# Matching an arginine-rich surface: a helical binder for an AlpA-family regulator

The target is an AlpA family phage regulatory protein from an unclassified Cellvibrio; proteins of this family are small DNA-binding regulators. The chemical problem is one of mixed character. The site carries much positive charge, from Arg7, Lys8, Arg19, Lys27 and Arg40, yet between these residues lie His23, Val24, Ile26, Pro34 and Ile42, which offer greasier surface. A binder has to answer the charge and cover the nonpolar patches at once.

Target sequence: MNLKVLRKPEVLATTGWSRSTLHVRIKENLFVPPISLGERAIGFLAHETDAVLAAMISGKSKEQIKALVASLVAQRKNEGATQ

The starting design is an 83-residue helical minibinder. Its first helix lies along the site, followed by an acidic loop, a second helix near Arg40 and a fourth helix near His23.

Starting sequence: MKKLSKEKDEMLKKEMFEDVLLFKDENEEKIWKEIEKLKKEEGELSFSELAELVLEAMKEYYDKEDYEFMKKLFKEMEEKAAQ

Predicted structure:
Amino acid sequence: MNLKVLRKPEVLATTGWSRSTLHVRIKENLFVPPISLGERAIGFLAHETDAVLAAMISGKSKEQIKALVASLVAQRKNEGATQ
Amino acid sequence: MKKLSKEKDEMLKKEMFEDVLLFKDENEEKIWKEIEKLKKEEGELSFSELAELVLEAMKEYYDKEDYEFMKKLFKEMEEKAAQ
């Protein structure tokens, strides 16, 4: 798996969301939480962004998207160990 | 008058700074300096006092829509904790 990190402007451009919409979706577990890139910097894993967008495009329910988000976050702990 | 327990007050302050980090524009070094200063003083201020100062700092750097979103967010956080 190739890990690519997107910064917030890229995520907003890709989704078409406002900053506040992105914020609300993250707080509601309808989008993935960011990862830390340092002291005060955050980013988003590109493959996670793609997965959530694909689920939205295919018409998944909010509950299905929340389950997907939880699964993606859980996979983060395995990325350094299982490759 | 709804006085928050010390435990709830500290929890709200932690949550507020997490929300600010999630929301902030990476290009706004000056606002980050002001937020960092306020974070060092958080033990001396209530959530309500600190939120007012954080919002005042944000007012200089965010457009009205983003500022009003954060203002509403902090107000709702406090109201929910007071119930």
């Amino acid at each position: 798996m190739n890990l690519k990190v997107l910064r917030k402007p890229e995520v907003l451009a890709t989704t078409g969301w406002s900053r506040s919409t992105l914020h609300v979706r993250i707080k509601e577990n309808l989008f993935v939480p960011p990862i830390s890139l340092g002291e005060r910097a955050i980013g988003f894993l590109a493959h996670e962004t793609d997965a959530v967008l694909a689920a939205m495009i295919s018409g998944k329910s909010k509950e299905q998207i929340k389950a997907l988000v939880a699964s993606l976050v859980a996979q983060r702990k395995n990325e350094g160990a299982t490759q | 008058m709804k006085k928050l327990s010390k435990e709830k007050d500290e929890m709200l302050k932690k949550e507020m700074f997490e929300d600010v980090l999630l929301f902030k524009d990476e290009n706004e070094e000056k606002i980050w300096k002001e937020i960092e200063k306020l974070k060092k003083e958080e033990g001396e201020l209530s959530f309500s006092e600190l939120a007012e100062l954080v919002l005042e700092a944000m007012k200089e750097y965010y457009d009205k829509e983003d500022y009003e979103f954060m203002k509403k967010l902090f107000k709702e956080m406090e109201e929910k904790a007071a119930q």

All the structures and rankings below are computed; no experiment has tested them. Each trial mutates the parent sequence, the best design so far, and a variant replaces that parent only if it ranks better.

## Trial 1: K24Y

Binder Lys24 sits in the loop after helix 1. Its backbone hydrogen-bonds to the target's Lys8, and its side chain reaches the backbone of the target's Arg40. The mutation puts a tyrosine here.

The variant ranks far worse, and the parent sequence stands. The model finds no pose it trusts, so there are no new contacts to read. A likely reason is bulk: a large aromatic ring may not fit where a slender lysine did.

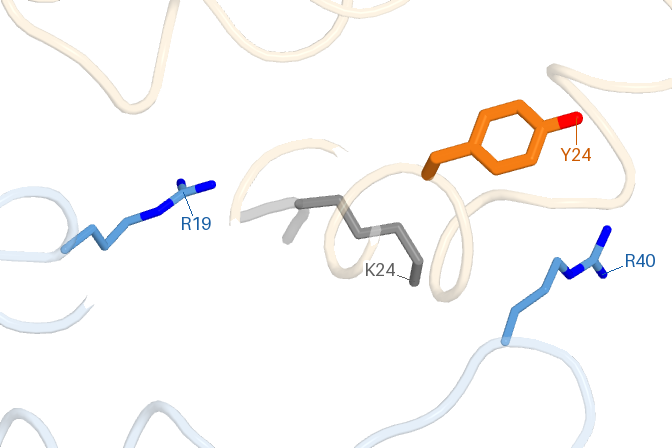
K24Y laid onto the earlier design's pose, with the old side chain in gray, the new one in orange and the target's Arg19 and Arg40 in blue. The close-ups each come from a single predicted structure, whose polar contacts are dashed; the text follows the consensus of the predictions, so the two can differ.

## Trial 2: L21K + Y61T + L73F

Leu21, in helix 1, packs against the target's Arg40. Leu73, in helix 4, packs against His23. Tyr61, in helix 3, has no lasting contact with the target.

Together these mutations are predicted to be severely harmful, and the parent sequence is kept. Again the binder is not placed reliably. With three changes made at once and no interface to inspect, the cause stays open.

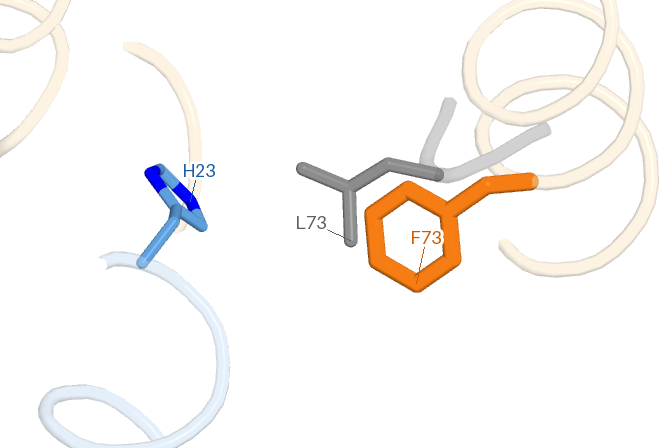
L73F laid onto the earlier design's pose, beside the target's His23.

## Trial 3: L21K + K24A + L73F

The same changes at positions 21 and 73 now come with alanine at position 24, where the lysine side chain holds the backbone of the target's Arg40. Tyr61 stays.

This variant ranks better and becomes the parent sequence. Lys21 hydrogen-bonds to the target's Ser36 and to the backbone of Gly38, while packing on Arg40 and Ile42. Ala24 keeps the backbone bond to Lys8, and Phe73 covers both His23 and Lys27. Nearby, binder Glu26 now packs on Arg40 and Ala41, and Met70 on His23. The gain belongs to the set, but lysine plausibly suits position 21 because its long chain can pack while its charged end bonds to polar groups.

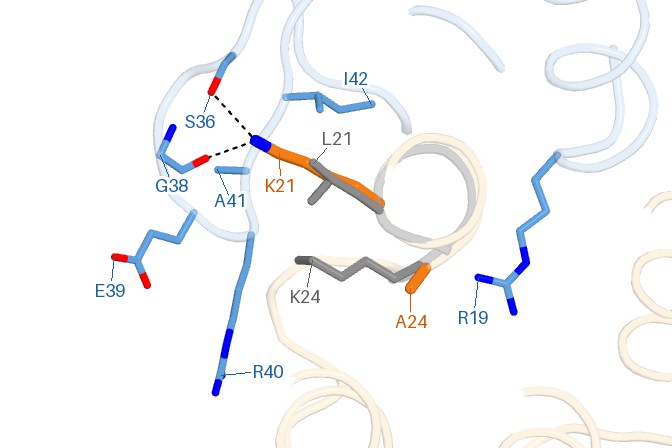
L21K and K24A, with the target's Arg19, Ser36, Gly38, Glu39, Arg40, Ala41 and Ile42.

## Trial 4: M70G

Met70, in helix 4, packs against the target's His23. Glycine removes the whole side chain.

The calculation strongly disfavors the change, so the parent sequence remains. No dependable pose emerges. Glycine makes helices more flexible, which may matter here as much as the lost packing.

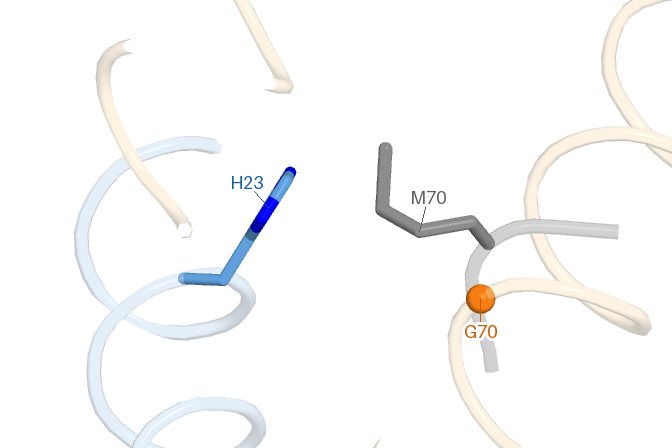
M70G, near the target's His23.

## Trial 5: D19N + K21E + F73L

Asp19, in helix 1, forms a salt bridge with the target's Lys27 and packs on it and on His23. Lys21 makes the hydrogen bonds to Ser36 and Gly38 described above, and Phe73 packs on His23 and Lys27.

The combination is predicted to be harmless: it ranks about level, and the parent sequence is not replaced. Asn19 hydrogen-bonds to His23 and keeps the packing, but Glu21 finds no stable partner and Leu73 only grazes His23. Ala24's backbone bond, the salt bridge from binder Asp66 to Arg19 and Met70's packing also vanish. The contacts do not explain how the variant holds its rank despite these losses.

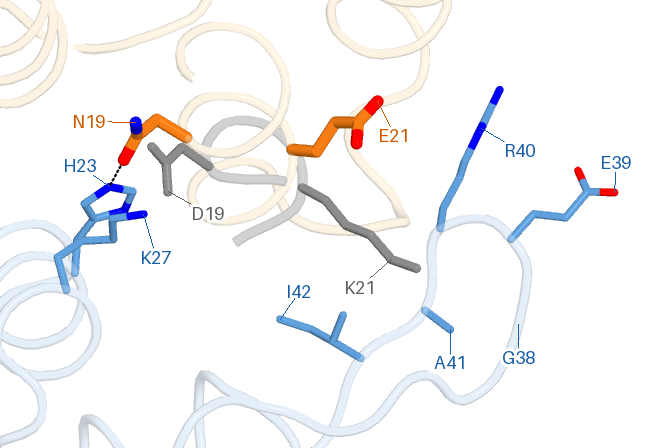
K21E and D19N, with the target's His23, Lys27, Gly38, Glu39, Arg40, Ala41 and Ile42.

## Trial 6: D19L + F23I + E26V

Asp19 pairs with the target's Lys27, and Glu26, in the loop, pairs with Arg7 and packs on Arg40 and Ala41. Between them, Phe23 packs on Arg19, Ser20 and His23, and its backbone bonds to Lys8 and Arg19.

The triple mutant is much less likely to bind, by the model, and the parent sequence carries on. Its pose is too uncertain to interpret. One probable factor is charge, since two acids facing basic residues are replaced by nonpolar side chains.

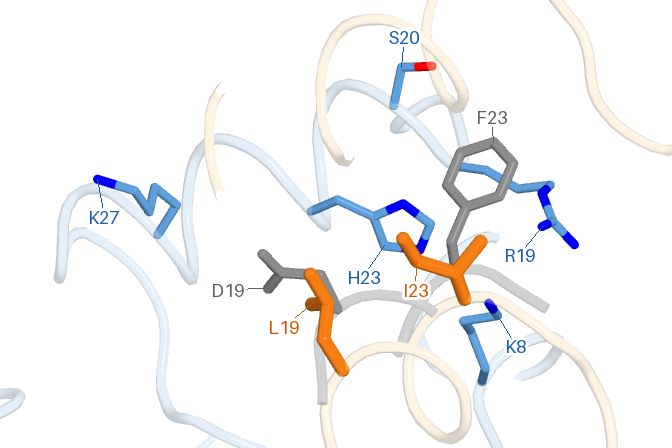
F23I and D19L, with the target's Lys8, Arg19, Ser20, His23 and Lys27.

## Trial 7: K21E + F23M + E29F

Lys21 and Phe23 make the contacts already described. Glu29, in helix 2, forms a salt bridge with the target's Arg40.

This set is predicted to destabilize the complex greatly; the parent sequence is unchanged. Met23 keeps its backbone bonds and its packing on Arg19 and Ser20 but loses His23, while Glu21 and Phe29 touch nothing steadily. Because K21E is tolerated within trial 5, suspicion falls more on the other two mutations, though neither is isolated.

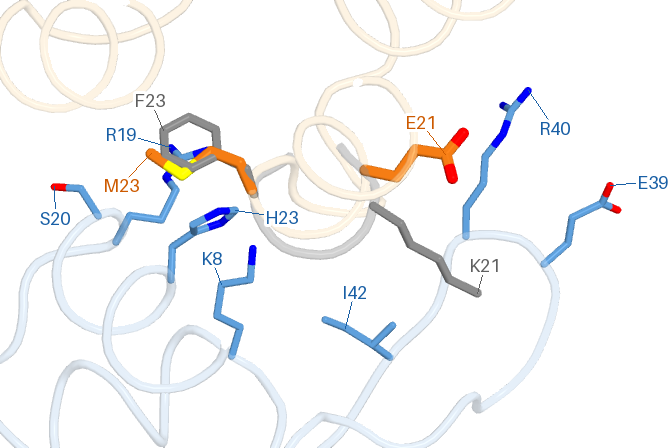
F23M and K21E, with the target's Lys8, Arg19, Ser20, His23, Glu39, Arg40 and Ile42.

## Trial 8: E36I

Glu36, in helix 2, forms a salt bridge with the target's Arg40, although it also lies near the like-charged Glu39. Isoleucine replaces it.

The variant ranks far worse, leaving the parent sequence in place. Ile36 has no lasting contact, and Lys21 loses both hydrogen bonds and its packing on Arg40. The simplest inference is that a nonpolar side chain cannot answer arginine's charge.

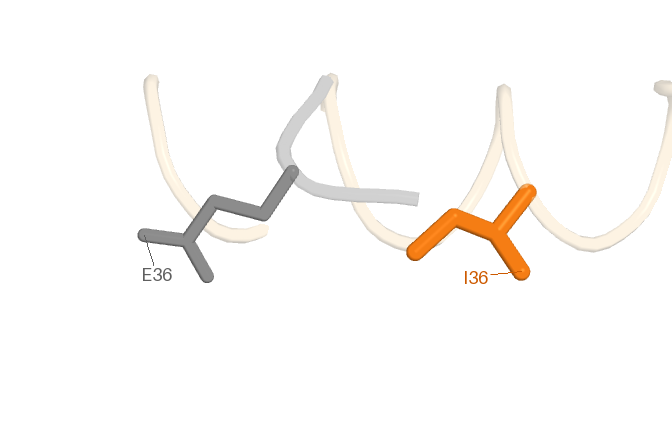
E36I, with the old binder laid onto the new pose and no target residue close enough to be drawn.

## Trial 9: L22P + K33Q

Leu22, in helix 1, packs on the target's His23, Ile26 and Pro34, and its backbone bonds to Lys8. Lys33, in helix 2, has no steady target contact.

The pair is heavily disfavored by the calculation, and the parent sequence persists. No pose can be relied on. Proline tends to disrupt helices, so L22P is the likelier culprit, though the trial does not separate the two.

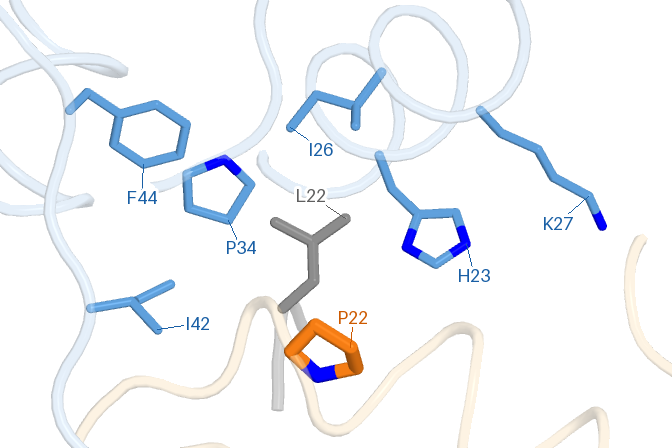
L22P, with the target's His23, Ile26, Lys27, Pro34, Ile42 and Phe44.

## Trial 10: E29K + W32K + K33E

Glu29 salt-bridges the target's Arg40, and Trp32, also in helix 2, packs on that same arginine. Lys33 makes no steady contact.

The model predicts a large loss, and the parent sequence is retained. The binder's placement is unresolved. Two new lysines near Arg40 probably bring repulsion where there was attraction and packing.

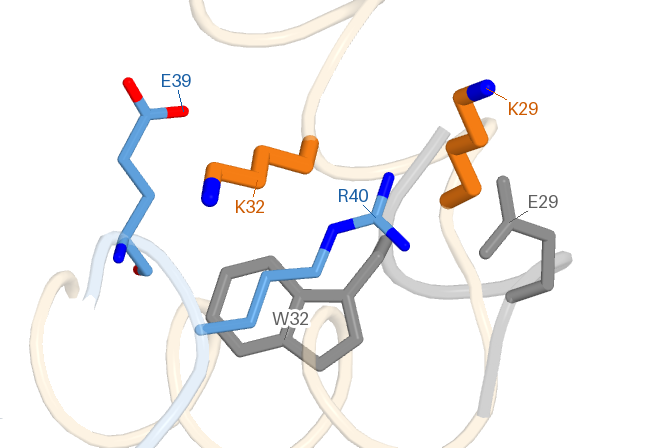
W32K and E29K laid onto the earlier design's pose, with the target's Glu39 and Arg40.

## Trial 11: L22S

Leu22 returns alone, with its packing on the target's His23, Ile26 and Pro34 and its backbone bond to Lys8. The replacement is serine, small and polar.

This too ranks far worse, and the parent sequence holds. The backbone bond to Lys8 survives, but all the packing goes; Lys21 also loses its hydrogen bonds and its hold on Arg40. Binder Tyr62 gains packing on Arg19, which does not compensate. The inference is that this nonpolar patch needs a nonpolar side chain.

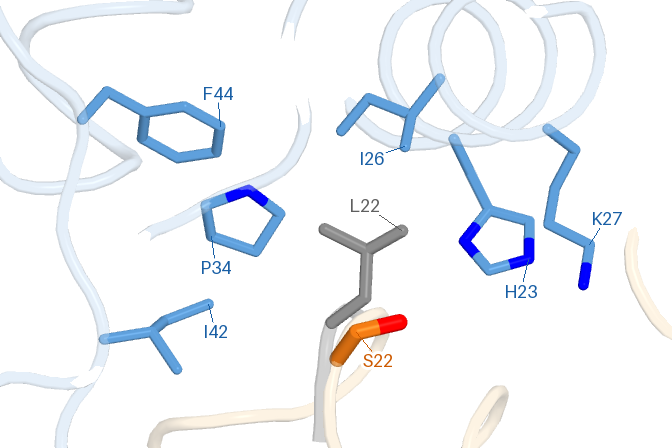
L22S, with the target's His23, Ile26, Lys27, Pro34, Ile42 and Phe44.

## Trial 12: E44N

Glu44 lies in helix 2, with no steady contact to the target. Asparagine removes its negative charge.

The mutation is predicted to be helpful, and the variant becomes the parent sequence. Asn44 touches the target no more than Glu44 did, so the interface offers no explanation.

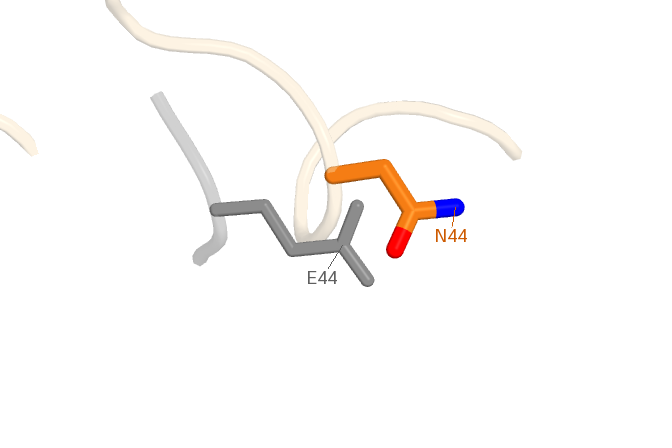
E44N, with no target residue close enough to be drawn.

## Trial 13: W32Y

Trp32 packs on the target's Arg40. Tyrosine keeps an aromatic ring but a smaller one.

The variant is far less likely to bind, by the model, so the parent sequence stays. Tyr32 still packs on Arg40, yet Lys21 loses its hydrogen bonds to Ser36 and Gly38, and Met70 its packing on His23. Tyrosine's smaller surface may cover the arginine less well.

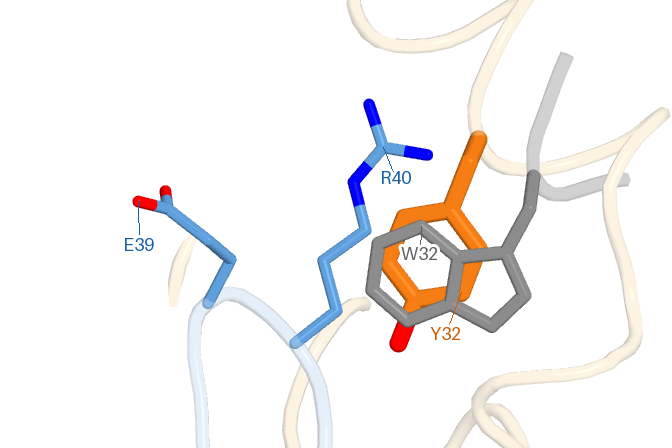
W32Y, with the target's Glu39 and Arg40.

## Trial 14: K21Y + F73L

Lys21 bonds to the target's Ser36 and Gly38 and packs on Arg40, Ala41 and Ile42. Phe73 packs on His23 and Lys27.

The double mutant ranks about equal, so the parent sequence goes forward unaltered. Tyr21 has no stable contact and Leu73 hardly meets His23. Asp19 gains a hydrogen bond to His23, while Ala24's backbone bond and Met70's packing are lost. As in trial 5, the contacts of residues 21 and 73 appear expendable, at least when both change together.

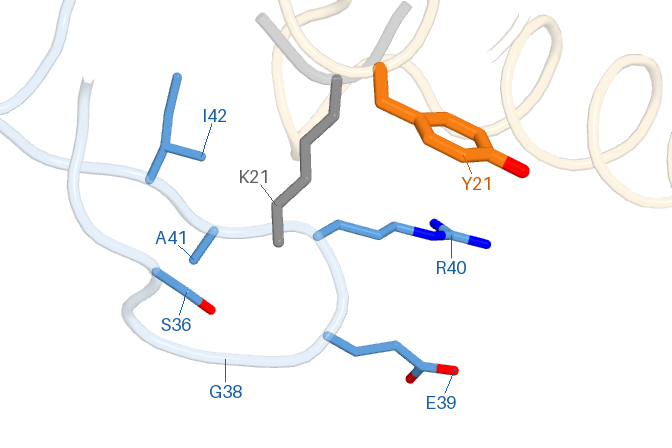
K21Y, with the target's Ser36, Gly38, Glu39, Arg40, Ala41 and Ile42.

## Trial 15: F23Y + W32R + K37D

Phe23 packs on the target's Arg19, Ser20 and His23, and Trp32 on Arg40. Lys37, in helix 2, has no steady partner.

Together the mutations are predicted to be very harmful, and the parent sequence survives. No trustworthy pose results. Arginine at position 32 would face the target's Arg40, so like-charge repulsion is a reasonable suspect.

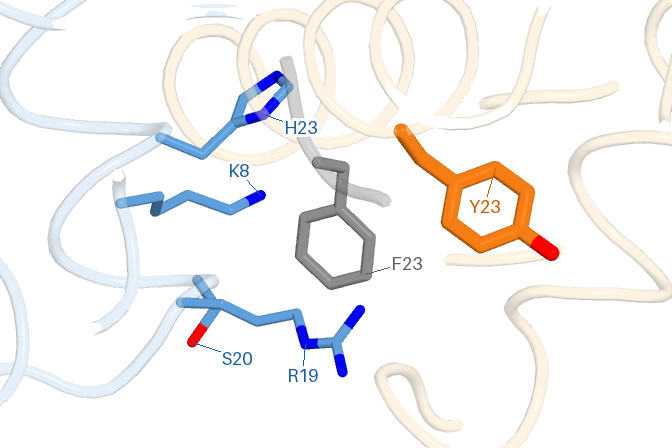
F23Y laid onto the earlier design's pose, with the target's Lys8, Arg19, Ser20 and His23.

## Trial 16: L53K + Y61T

Leu53 and Tyr61 both lie in helix 3, and neither has a steady contact with the target. Both replacements are more polar.

The pair is favored by the calculation and becomes the parent sequence. Neither new residue reaches the target, and Met70 even loses its packing on His23. The contacts leave the gain unexplained, and it cannot be divided between the two mutations.

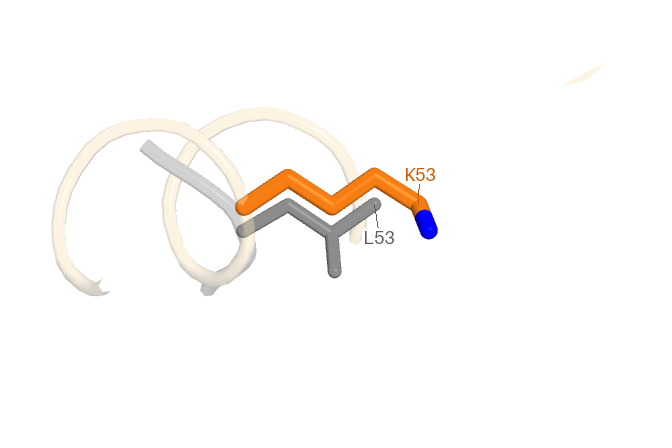
L53K, with no target residue close enough to be drawn.

## Trial 17: F23Y + E26F

Phe23 has the same packing and backbone bonds as before. Glu26 forms a salt bridge with the target's Arg7 and packs on Arg40.

The variant ranks far worse, and the parent sequence is kept. Tyr23 reproduces every contact of Phe23. Phe26 packs on Arg7, Arg40 and Ala41 but cannot form the salt bridge, and Lys21 loses its hydrogen bonds and its packing on Ile42. Losing the acid opposite Arg7 probably contributes.

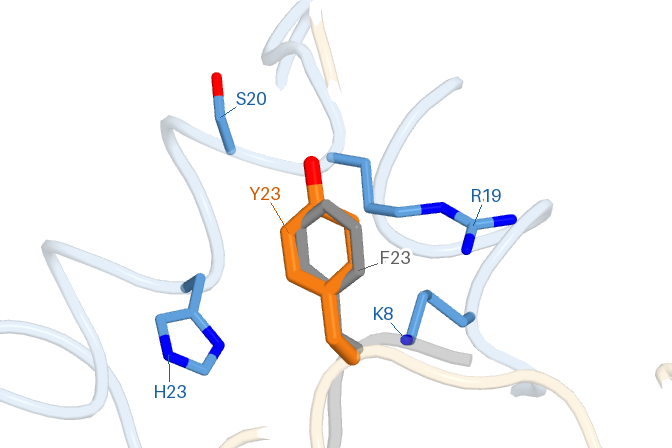
F23Y, with the target's Lys8, Arg19, Ser20 and His23.

## Trial 18: E28L

Glu28, in the loop before helix 2, forms a salt bridge with the target's Arg19. Leucine is similar in size but uncharged.

The change is predicted to destabilize the complex strongly; the parent sequence remains. Leu28 makes no steady contact. Binder Asp25 also loses its salt bridge with Lys8, and Tyr62 its hydrogen bond to Arg19. The likely reason is the lost negative charge beside a basic surface.

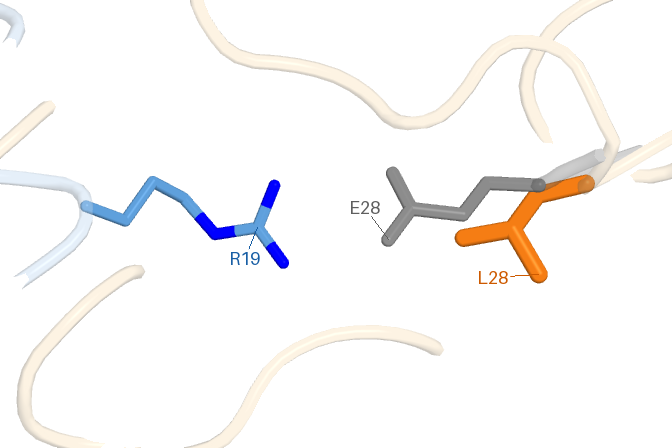
E28L, with the target's Arg19.

## Trial 19: D19N + F23Y

Asp19 salt-bridges the target's Lys27 and both bonds to and packs on His23. Phe23 packs on Arg19, Ser20 and His23.

This pair ranks worse, though not drastically so, and the parent sequence stays. Asn19 keeps its His23 contacts and packs on Lys27 without the salt bridge; Tyr23 again matches Phe23. Tyr62 and Asp66 both lose their polar links to Arg19. Weaker charge pairing is a plausible cause, but the two mutations are not separated.

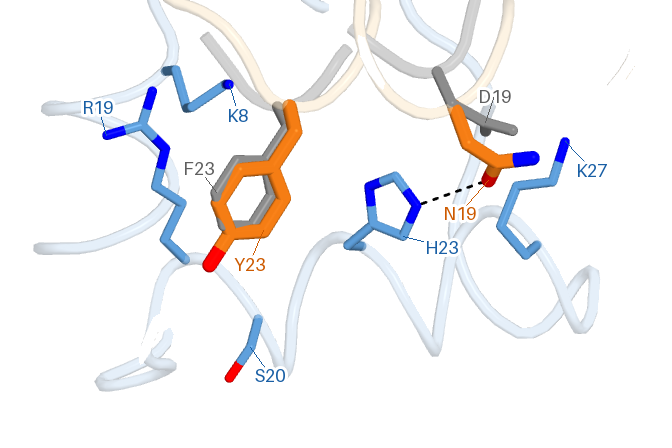
F23Y and D19N, with the target's Lys8, Arg19, Ser20, His23 and Lys27.

## The final design

The best design is the parent sequence that emerges from trial 16. It carries L21K, K24A, E44N, L53K, Y61T and L73F, and by the model it ranks far better than the start, with a confidently predicted interface.

Final sequence: MKKLSKEKDEMLKKEMFEDVKLFADENEEKIWKEIEKLKKEEGNLSFSELAEKVLEAMKETYDKEDYEFMKKFFKEMEEKAAQ

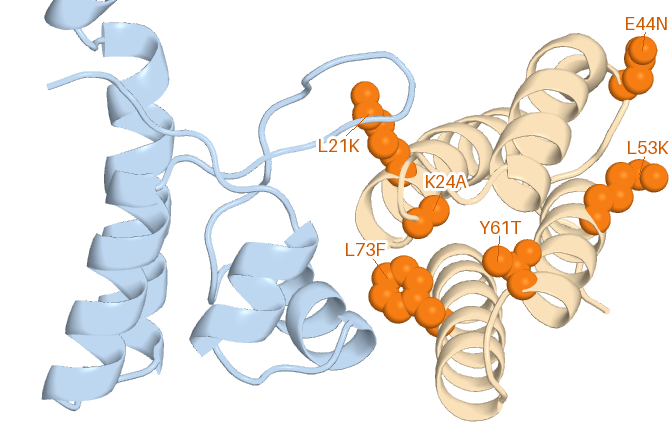
The whole final complex, with the target in pale blue, the binder in pale orange and the side chains that differ from the start as orange spheres.

## What this target wants from a binder

The predictions favor a nonpolar core ringed by acids. Leu22 is the clearest core position: serine alone is strongly disfavored, even with the backbone bond to Lys8 intact. Phe23 belongs beside it; isoleucine, methionine and tyrosine all appear only in losing combinations, so the preference is likely but not isolated. Trp32 should stay a tryptophan over the target's Arg40, since even tyrosine ranks far worse. Phe69, never mutated, packs on Ser20, His23 and Val24 and is sensibly kept.

Around this core, acids suit the basic residues. Glu28 opposite Arg19 and Glu36 opposite Arg40 are each supported by a single mutation. Glu26 opposite Arg7 and Glu29 opposite Arg40 are supported only by combinations. Asp19 is less strict, because asparagine there is tolerated in one combination and part of a loss in another.

Other positions leave more freedom. Position 21 accepts lysine, glutamate or tyrosine in some settings, and position 73 phenylalanine or leucine. Position 24 does well with a small alanine in the winning set and poorly with tyrosine. Changes away from the interface, at positions 44, 53 and 61, accompany predicted gains that the contacts do not explain.

The things to avoid are nonpolar replacements for the acids that face arginine, added positive charge near Arg40, proline within helix 1 and glycine at position 70. Met70's packing on His23 is itself dispensable, since it is absent from the final design.